The target is a START domain protein of the coenzyme Q-binding COQ10 family, from Gammaproteobacteria. Its sequence is: MTAAPAVVIERMQVSRDDTRYTVAAAMTLDVPQRTAFRAATDYERLPEFNPSIVSSKRLSGRRLRSNIRLCVAFFCKQIEQVMRYGEQAPDTIAMQVVPGAGDLKDGHADWRFSADERGGTRLLFDAEIEPAFWVPPLIGPYLIARELRRQAQVTAESIERLADDYDKDDSTAD

The site lies along a helix near the target's C terminus and takes in neighbouring loops. The binder is an antibody Fv, which starts as: VH: QITLKESGPTLVKPTQTLTLTCTVSGFSLTSYRVHWIRQPPGKALEWLGVIRVAGRVRYNAAFMSRLTITKDNSKNQVVLTMNNMDPVDTATYYCARSLRGSYAFDYWGQGTLVTVSS VL: DIQMTQSPSSLSASVGDRVTITCKASQDIFKYLAWYQQKPGKAPKLLIYDASTRHTGVPDRFSGSGYGTDFTFTISSLQPEDIATYFCQQNLYYPLTFGQGTKLEIK

Computed backbone of the complex, before any changes:
């Protein structure tokens, strides 16, 4: 009936086992794979385009300190965390929580990039985290998934905007 | 000197196809996005769509079925085609570029009034 | 689509007055809000982007603030050349959407 716009968020699944949360998501980005990867790994610039990322600072030893503001329904939390990261350009980013260095007890997050048929990027995100803070009982997987879908939309837009800055045709042509 | 200029017909009959050309100078279409926006007389601005640096296009869903935006980087031209014009489509049509890293519009063309009437 | 609602729709003030215009988004757009000035028969001119950043060459009497859904545009001391229509624009989500405008006149 209507022409469907490119689906940005194809899948968003959240589950909880006791205090541990698992997230699986799939989304599409309207940029080439190498460009999307470059934008996603420009960690210190992401706060310029994604206001949910309050700050993002590289530390020695391939560590990243970030502050993320996440609001789920009535509950808002600014989460500080230190992650150790690894990259295999242009395909994967892997992050592990550094225990005892923030608001997460434990966890990991993984991003996987691949090209789609239209010259864009398919992004798969998987994470498992355990917060070190109390989560109100009413904040369940459904409400978290709804908020994460909204945040994934912002993230996709941030990556597209940052990628556009890289001047992907040779800048000497200007 | 950064400029954008819209050109094309100013009078179109209902059901006809509108084609407008935005000619840019002072910047490269390989470095900046260009948008089409319109303003019906006495009304708010309406965003129609954007053609991005690598050539991908995003349209306002309300117009998507009859709207095409293309560009030619070597000619510094962005072209808007809008099918099946109706008197409610009477408006001033602008092309504008957005800032790098933002979709705020830092340079606009002067605009061209397109009147749709029999 | 995200609706942008401005208040007031028109405003009269004297030279030297502080002028305030508000813009409300129908859902959270974080900081992704711009303000424009449009004089009759002319294309809009960008004043403020990212809610509070003045565009190059814009006098410092123009300012913006806000985050989320509620935004404010201020002219600290109105000048005669500031007669125009002012409007906001959200630019986080497609389609990009504009407020209906505030017509500013000098008494």
């Amino acid at each position: 009936m209507t022409a469907a716009p490119a689906v940005v968020i194809e899948r968003m699944q959240v589950s909880r086992d006791d205090t541990r949360y698992t997230v699986a998501a799939a989304m599409t980005l309207d940029v080439p794979q190498r460009t999307a990867f470059r934008a996603a790994t420009d960690y210190e610039r992401l706060p310029e385009f994604n206001p949910s990322i309050v700050s993002s600072k590289r530390l020695s030893g391939r560590r990243l300190r970030s502050n993320i503001r996440l609001c789920v329904a009535f509950f808002c939390k600014q989460i500080e965390q230190v992650m150790r990261y690894g990259e295999q350009a242009p395909d994967t980013i892997a992050m592990q929580v550094v225990p005892g260095a923030g608001d997460l007890k434990d966890g990991h997050a993984d991003w996987r990039f691949s090209a789609d048929e239209r010259g864009g990027t398919r992004l798969l995100f998987d994470a498992e985290i355990e917060p070190a803070f109390w989560v109100p009982p009413l904040i369940g997987p459904y409400l978290i998934a709804r908020e994460l879908r909204r945040q994934a939309q912002v993230t996709a837009e941030s990556i597209e905007r940052l990628a556009d800055d890289y001047d992907k045709d040779d800048s000497t042509a200007d | 000197q950064i400029t954008l200029k819209e050109s094309g017909p100013t009078l179109v009959k209902p059901t006809q196809t509108l084609t407008l050309t935005c000619t840019v100078s002072g910047f490269s279409l390989t470095s900046y996005r260009v948008h089409w926006i319109r303003q019906p007389p006495g009304k708010a601005l309406e965003w129609l769509g954007v053609i991005r640096v690598a050539g991908r296009v995003r349209y306002n869903a309300a117009f998507m079925s009859r709207l095409t935006i293309t560009k030619d980087n070597s000619k510094n031209q962005v072209v808007l085609t809008m099918n099946n014009m109706d008197p409610v489509d009477t408006a001033t049509y602008y092309c504008a570029r957005s800032l790098r890293g933002s979709y705020a519009f830092d340079y606009w063309g002067q605009g061209t009034l397109v009147t749709v009437s029999s | 689509d995200i609706q942008m609602t401005q208040s007031p729709s028109s405003l009269s003030a004297s030279v030297g007055d502080r002028v305030t215009i508000t813009c409300k988004a129908s859902q959270d757009i974080f900081k992704y809000l711009a303000w424009y000035q449009q004089k009759p028969g002319k294309a809009p001119k960008l004043l403020i982007y990212d809610a509070s950043t003045r565009h190059t060459g814009v006098p410092d009497r123009f300012s913006g603030s806000g985050y989320g859904t509620d935004f404010t545009f201020t002219i600290s001391s109105l000048q005669p050349e500031d007669i125009a229509t002012y409007f906001c624009q959200q630019n986080l989500y497609y389609p990009l959407t504009f407020g209906q405008g505030t017509k500013l006149e000098i008494k």

Numbering is sequential along each chain. Antibody residues are labelled VH or VL, and all others belong to the target. Every structure here is predicted, and every outcome comes from comparing modelled interfaces, with nothing measured. Each candidate is made from, and judged against, the best design so far, called the parent sequence.

The first candidate is VH S31->D / VL F30->Y / VL N91->G. VH S31 has no steady contact, VL F30 rests against target P51 and V154, and the backbone of VL N91 hydrogen-bonds to R161. Predicted affinity is lower, so the parent sequence stays. No reliable binding pose emerges, leaving the responsible substitution unclear.

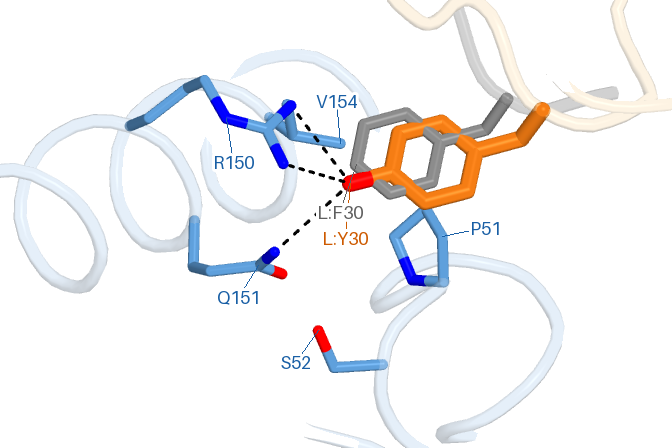
VL F30->Y near target P51, R150 and V154, with the old side chain gray, the new one orange and target residues blue. Dashes in these pictures mark polar contacts in a single prediction; some don't hold up in repeat predictions, and the text doesn't count them.

Next comes VH S31->D / VL N91->G / VL Y94->K, which repeats two of those substitutions and replaces a tyrosine that only grazes target E157 and E160. Predicted affinity is higher, and this becomes the parent sequence. VL K94 forms salt bridges with both glutamates, VH D31 forms one with K168, and VL G91 keeps little contact with R161. The pose also shifts, adding hydrogen bonds from VH R33 to the R161 backbone and from the VH V53 backbone to D164, while VH R52 loses its bridge to D164. Better charge pairing probably helps, though this comparison cannot divide the credit.

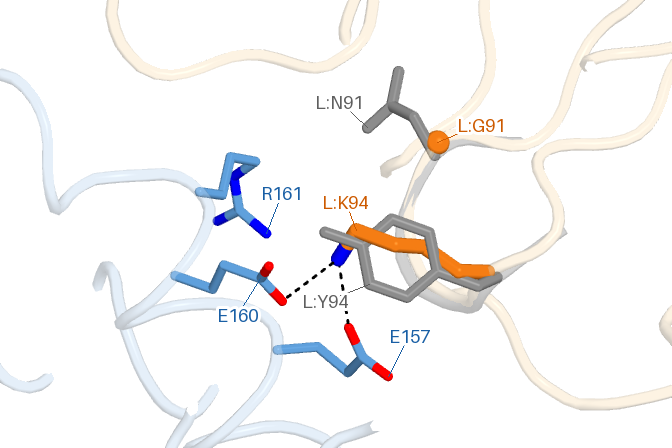
VL Y94->K / VL N91->G beside target E157, E160 and R161.

VH R33->S / VH R52->S / VH R58->K changes three arginines. In the parent sequence, VH R33 pairs with target D164, VH R52 with D30, and VH R58 with E157 and E160. Predicted affinity is far lower, and the candidate is dropped. The antibody cannot be placed with confidence, plausibly because two positive charges vanish from an acidic site and a third is reshaped.

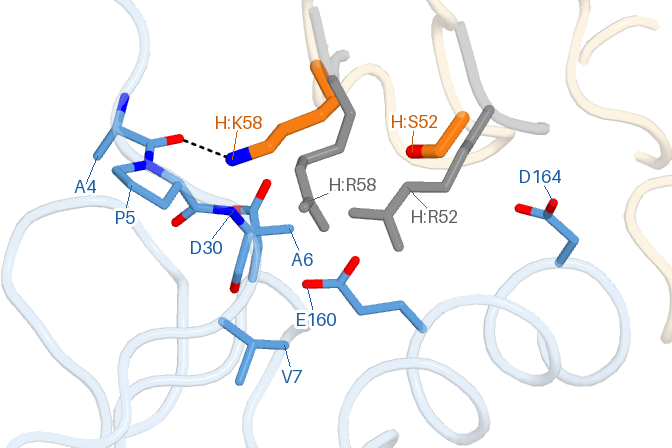
VH R58->K / VH R52->S with target A6, D30, E160 and D164.

In VL Y32->K / VL G91->H / VL K94->S, the outgoing tyrosine lies against target R161, the glycine skims the same residue, and the lysine bridges E157 and E160. This candidate has lower predicted affinity and is set aside. All three new residues make only marginal contact: VL K32 with E48, VL H91 with R161, and VL S94 with E157 and R161. Losing both aromatic packing and salt bridges is the likely cost.

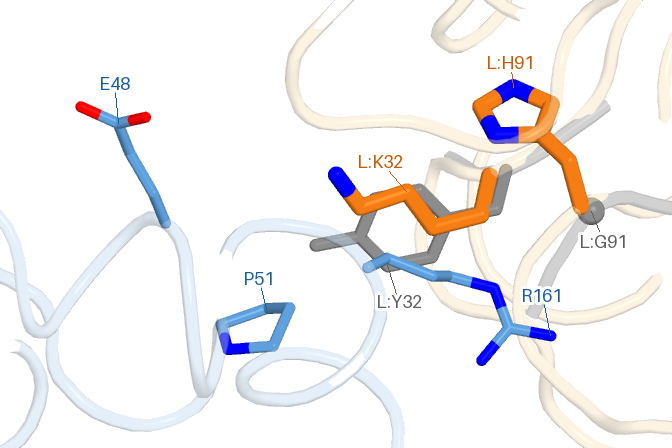
VL Y32->K / VL G91->H near target E48, P51 and R161.

The candidate VH R58->T / VL Y32->W / VL K94->S replaces both residues that pair with target E157 and E160, and enlarges the ring lying on R161. Predicted affinity comes out far lower, so nothing carries forward. There is no dependable pose, but short, neutral side chains would presumably leave the glutamates without charged partners.

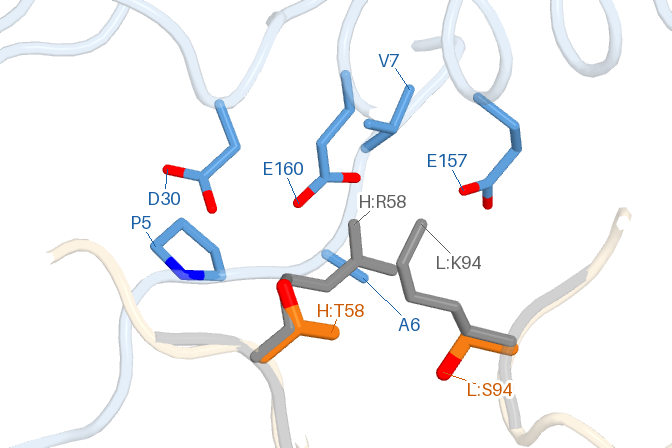
VH R58->T / VL K94->S, laid onto the parent sequence's pose, with target A6, D30, E157 and E160.

VL K94->Y puts the original tyrosine back in place of the lysine bridging target E157 and E160. Predicted affinity is lower, and the lysine stays. The tyrosine offers a hydrogen bond to E160 but no salt bridge, and the bond from VH V53 to D164 also disappears. As a single substitution, this shows that lysine is favored over tyrosine here, probably because its charge complements the two glutamates.

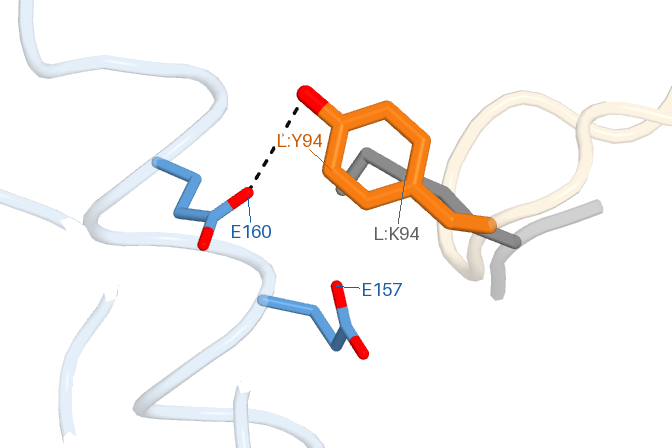
VL K94->Y beside target E157 and E160.

VH G101->A adds a methyl group to a CDR-H3 residue whose backbone hydrogen-bonds to target R161. The result is higher predicted affinity and a new parent sequence. The hydrogen bond persists, and the gains appear elsewhere: VH R58 meets V7, VH M64 meets P5, and the VL K94 backbone bonds to E157, although VH A54 leaves D167. Alanine allows fewer backbone conformations than glycine and may steady the loop, but the local contacts do not explain the gain.

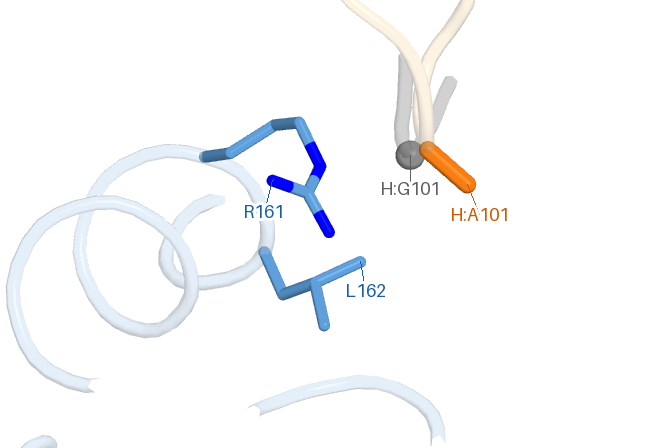
VH G101->A next to target R161 and L162.

With VL D28->L / VL F30->W / VL Y93->E, the changes fall in CDR-L1 and CDR-L3. VL D28 brushes target R150, VL F30 sits on P51 and V154, and VL Y93 lies against Q153 and V154. Predicted affinity is much lower, and the parent sequence is kept. No trustworthy pose results. Tryptophan may be too bulky, or the new glutamate may sacrifice packing while bringing negative charge toward an acidic helix.

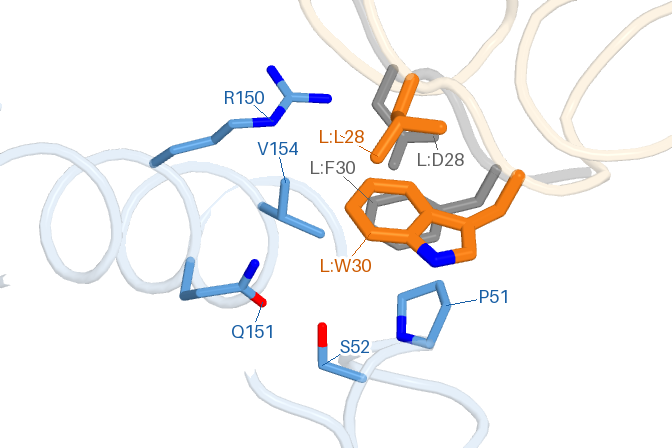
VL F30->W / VL D28->L near target P51, R150 and V154.

VH R33->Q alters only the arginine that forms a salt bridge with target D164 and a hydrogen bond with the R161 backbone. Predicted affinity is far lower, so the arginine remains. The variant has no well-defined placement on the target. Glutamine can still donate hydrogen bonds, which suggests that arginine's charge, reach or flat guanidinium group is what matters.

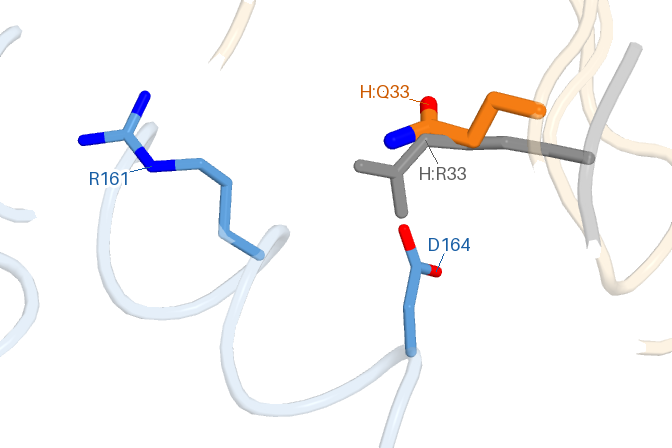
VH R33->Q with target R161 and D164.

Another candidate combines VH R52->Y / VH V57->K / VL F30->Y. VH R52 holds target D30 through a salt bridge and a bond to its backbone, VH V57 hardly reaches D30, and VL F30 covers P51 and V154. Predicted affinity is higher, and all three substitutions enter the parent sequence. VH Y52 now lies against D164, while VH K57 only skirts M1 and T2. VL Y30 keeps the ring's packing and adds a hydrogen bond to R150.

Nearby arginines rearrange as well. VH R56 trades D30 for a salt bridge with D167, and VH R58 bonds to the D30 backbone. This reorganization or the added hydroxyl on VL Y30 could explain the gain. Neither is isolated, and VL F30->Y also appears in the first candidate, whose predicted affinity is lower.

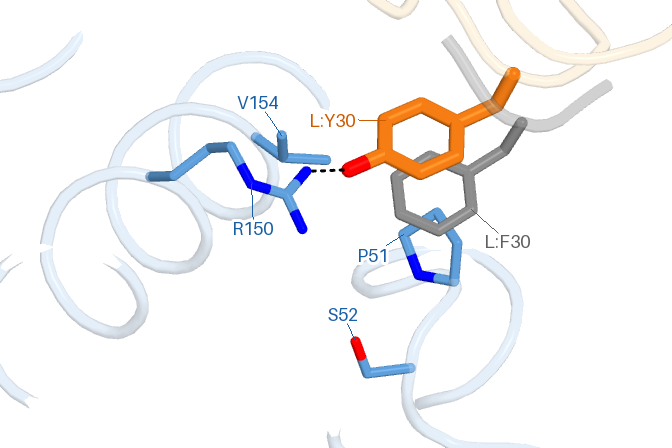
VL F30->Y among target P51, S52, R150 and V154.

VH R33->H / VH R100->Y / VH S102->W introduces three rings. VH R33 still holds target D164 and the R161 backbone, VH R100 pairs with D165 and bonds to the D164 backbone, and VH S102 lightly touches R161. This gives far lower predicted affinity, and the candidate is discarded. Its pose is uncertain, but lost salt bridges to both aspartates are a likely cause, perhaps along with crowding.

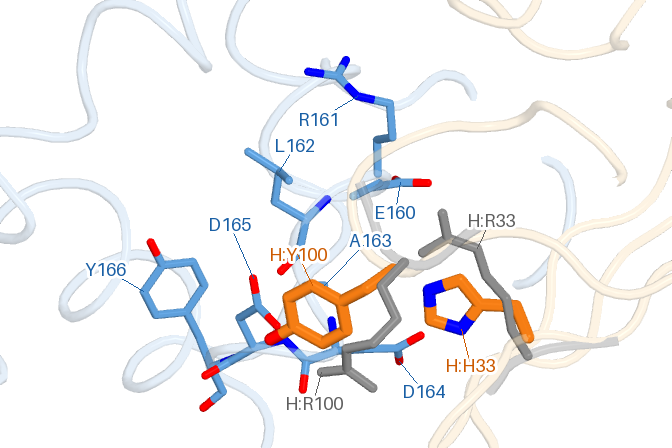
VH R100->Y / VH R33->H, laid onto the parent sequence's pose, with target R161, D164 and D165.

In VH R33->K / VH R56->M / VL K94->R, the partner of target D164 and the partner of E157 and E160 each become the other basic residue. VH R56, which rests on P32 and pairs with D167, becomes neutral. Predicted affinity is far lower, and the parent sequence stands. With no reliable pose, the cause could be the missing D167 salt bridge, the different shapes of lysine and arginine, or both.

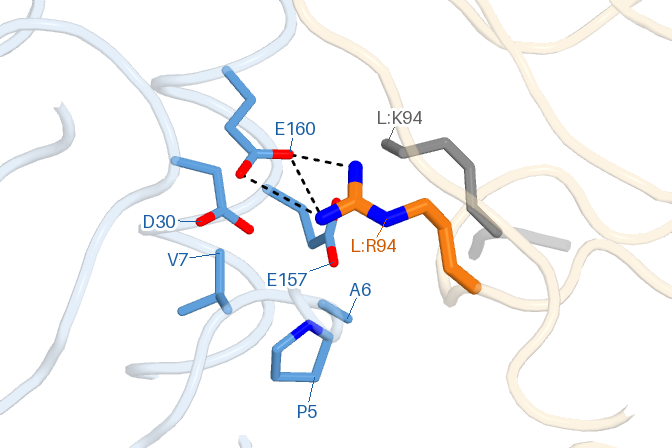
VL K94->R with target D30, E157 and E160.

VH I51->R changes a CDR-H2 residue that has no steady contact with the target. Predicted affinity is much lower, so isoleucine is retained. The arginine finds no steady partner either, while VH R56 loses its packing against P32 and VH Y103 its bond to the R161 backbone. The effect appears indirect: isoleucine may support the loop from within, where a long, charged side chain would fit poorly.

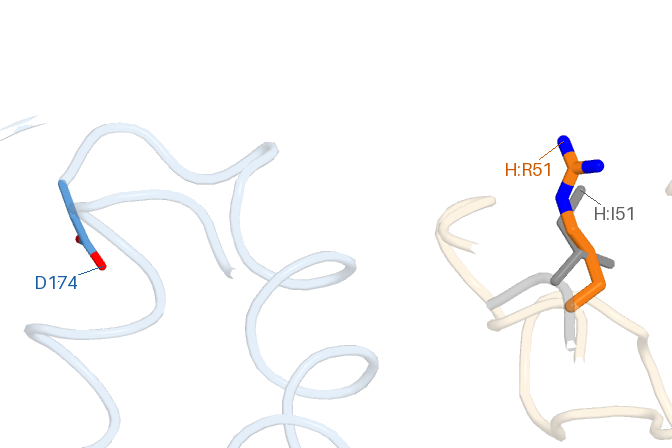
VH I51->R, shown with target D174.

VH R100->H / VL Y32->W / VL L92->H involves both chains. VH R100 engages target D165 and the D164 backbone, VL Y32 both lies against and hydrogen-bonds to R161, and VL L92 sits at the fringe of V154, E157, S158 and R161. Far lower predicted affinity rules this candidate out. It has no confident placement, though histidine, being shorter and mostly neutral, is unlikely to preserve the D165 salt bridge, and tryptophan may disturb the fit around R161.

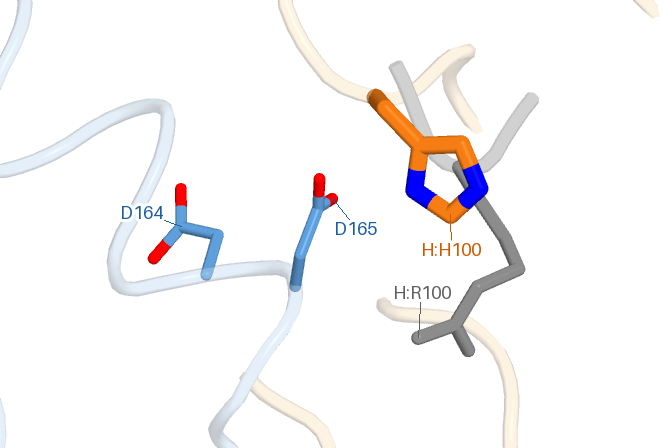
VH R100->H beside target D164 and D165.

The best design overall carries VH S31->D / VH R52->Y / VH V57->K / VH G101->A / VL F30->Y / VL N91->G / VL Y94->K. Its predicted affinity is far higher than the starting design's, and its interface is modelled with confidence. Its sequence is: VH: QITLKESGPTLVKPTQTLTLTCTVSGFSLTDYRVHWIRQPPGKALEWLGVIYVAGRKRYNAAFMSRLTITKDNSKNQVVLTMNNMDPVDTATYYCARSLRASYAFDYWGQGTLVTVSS VL: DIQMTQSPSSLSASVGDRVTITCKASQDIYKYLAWYQQKPGKAPKLLIYDASTRHTGVPDRFSGSGYGTDFTFTISSLQPEDIATYFCQQGLYKPLTFGQGTKLEIK

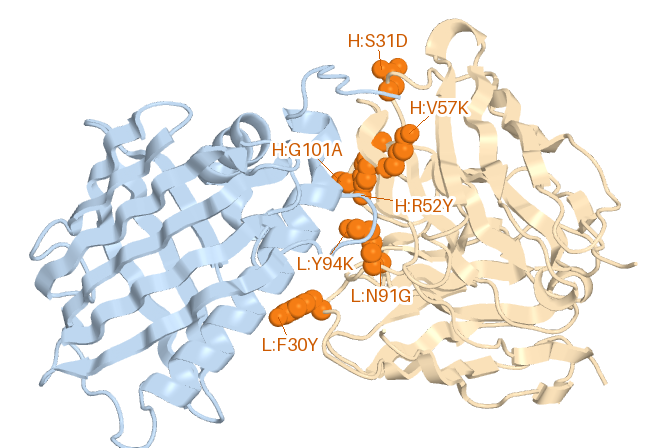
The final complex, with the target pale blue, the antibody pale orange and side chains that differ from the start as orange spheres.

Against this target, the predictions favor positive side chains placed to meet its acidic residues. The clearest cases, each tested alone, are arginine at VH 33 for target D164 and lysine at VL 94 for E157 and E160. Three more arginines extend the pattern, though they are only varied in combination: VH R58 pairs with D30 and E160, VH R100 with D165, and VH R56 with D167.

Around those charges, the favored design uses tyrosines for packing, with VL Y30 on target P51 and V154, VL Y32 and VH Y103 on R161, VL Y93 on E157, and VH Y52 on D164. Alanine is preferred to glycine at VH 101, where the backbone bonds to R161. The predictions argue against neutral replacements for the salt bridges that remain, and no candidate that adds a tryptophan improves on its parent sequence. They also argue against adding charge indiscriminately: VH 51, which has no steady target contact, fares far better as isoleucine than as arginine.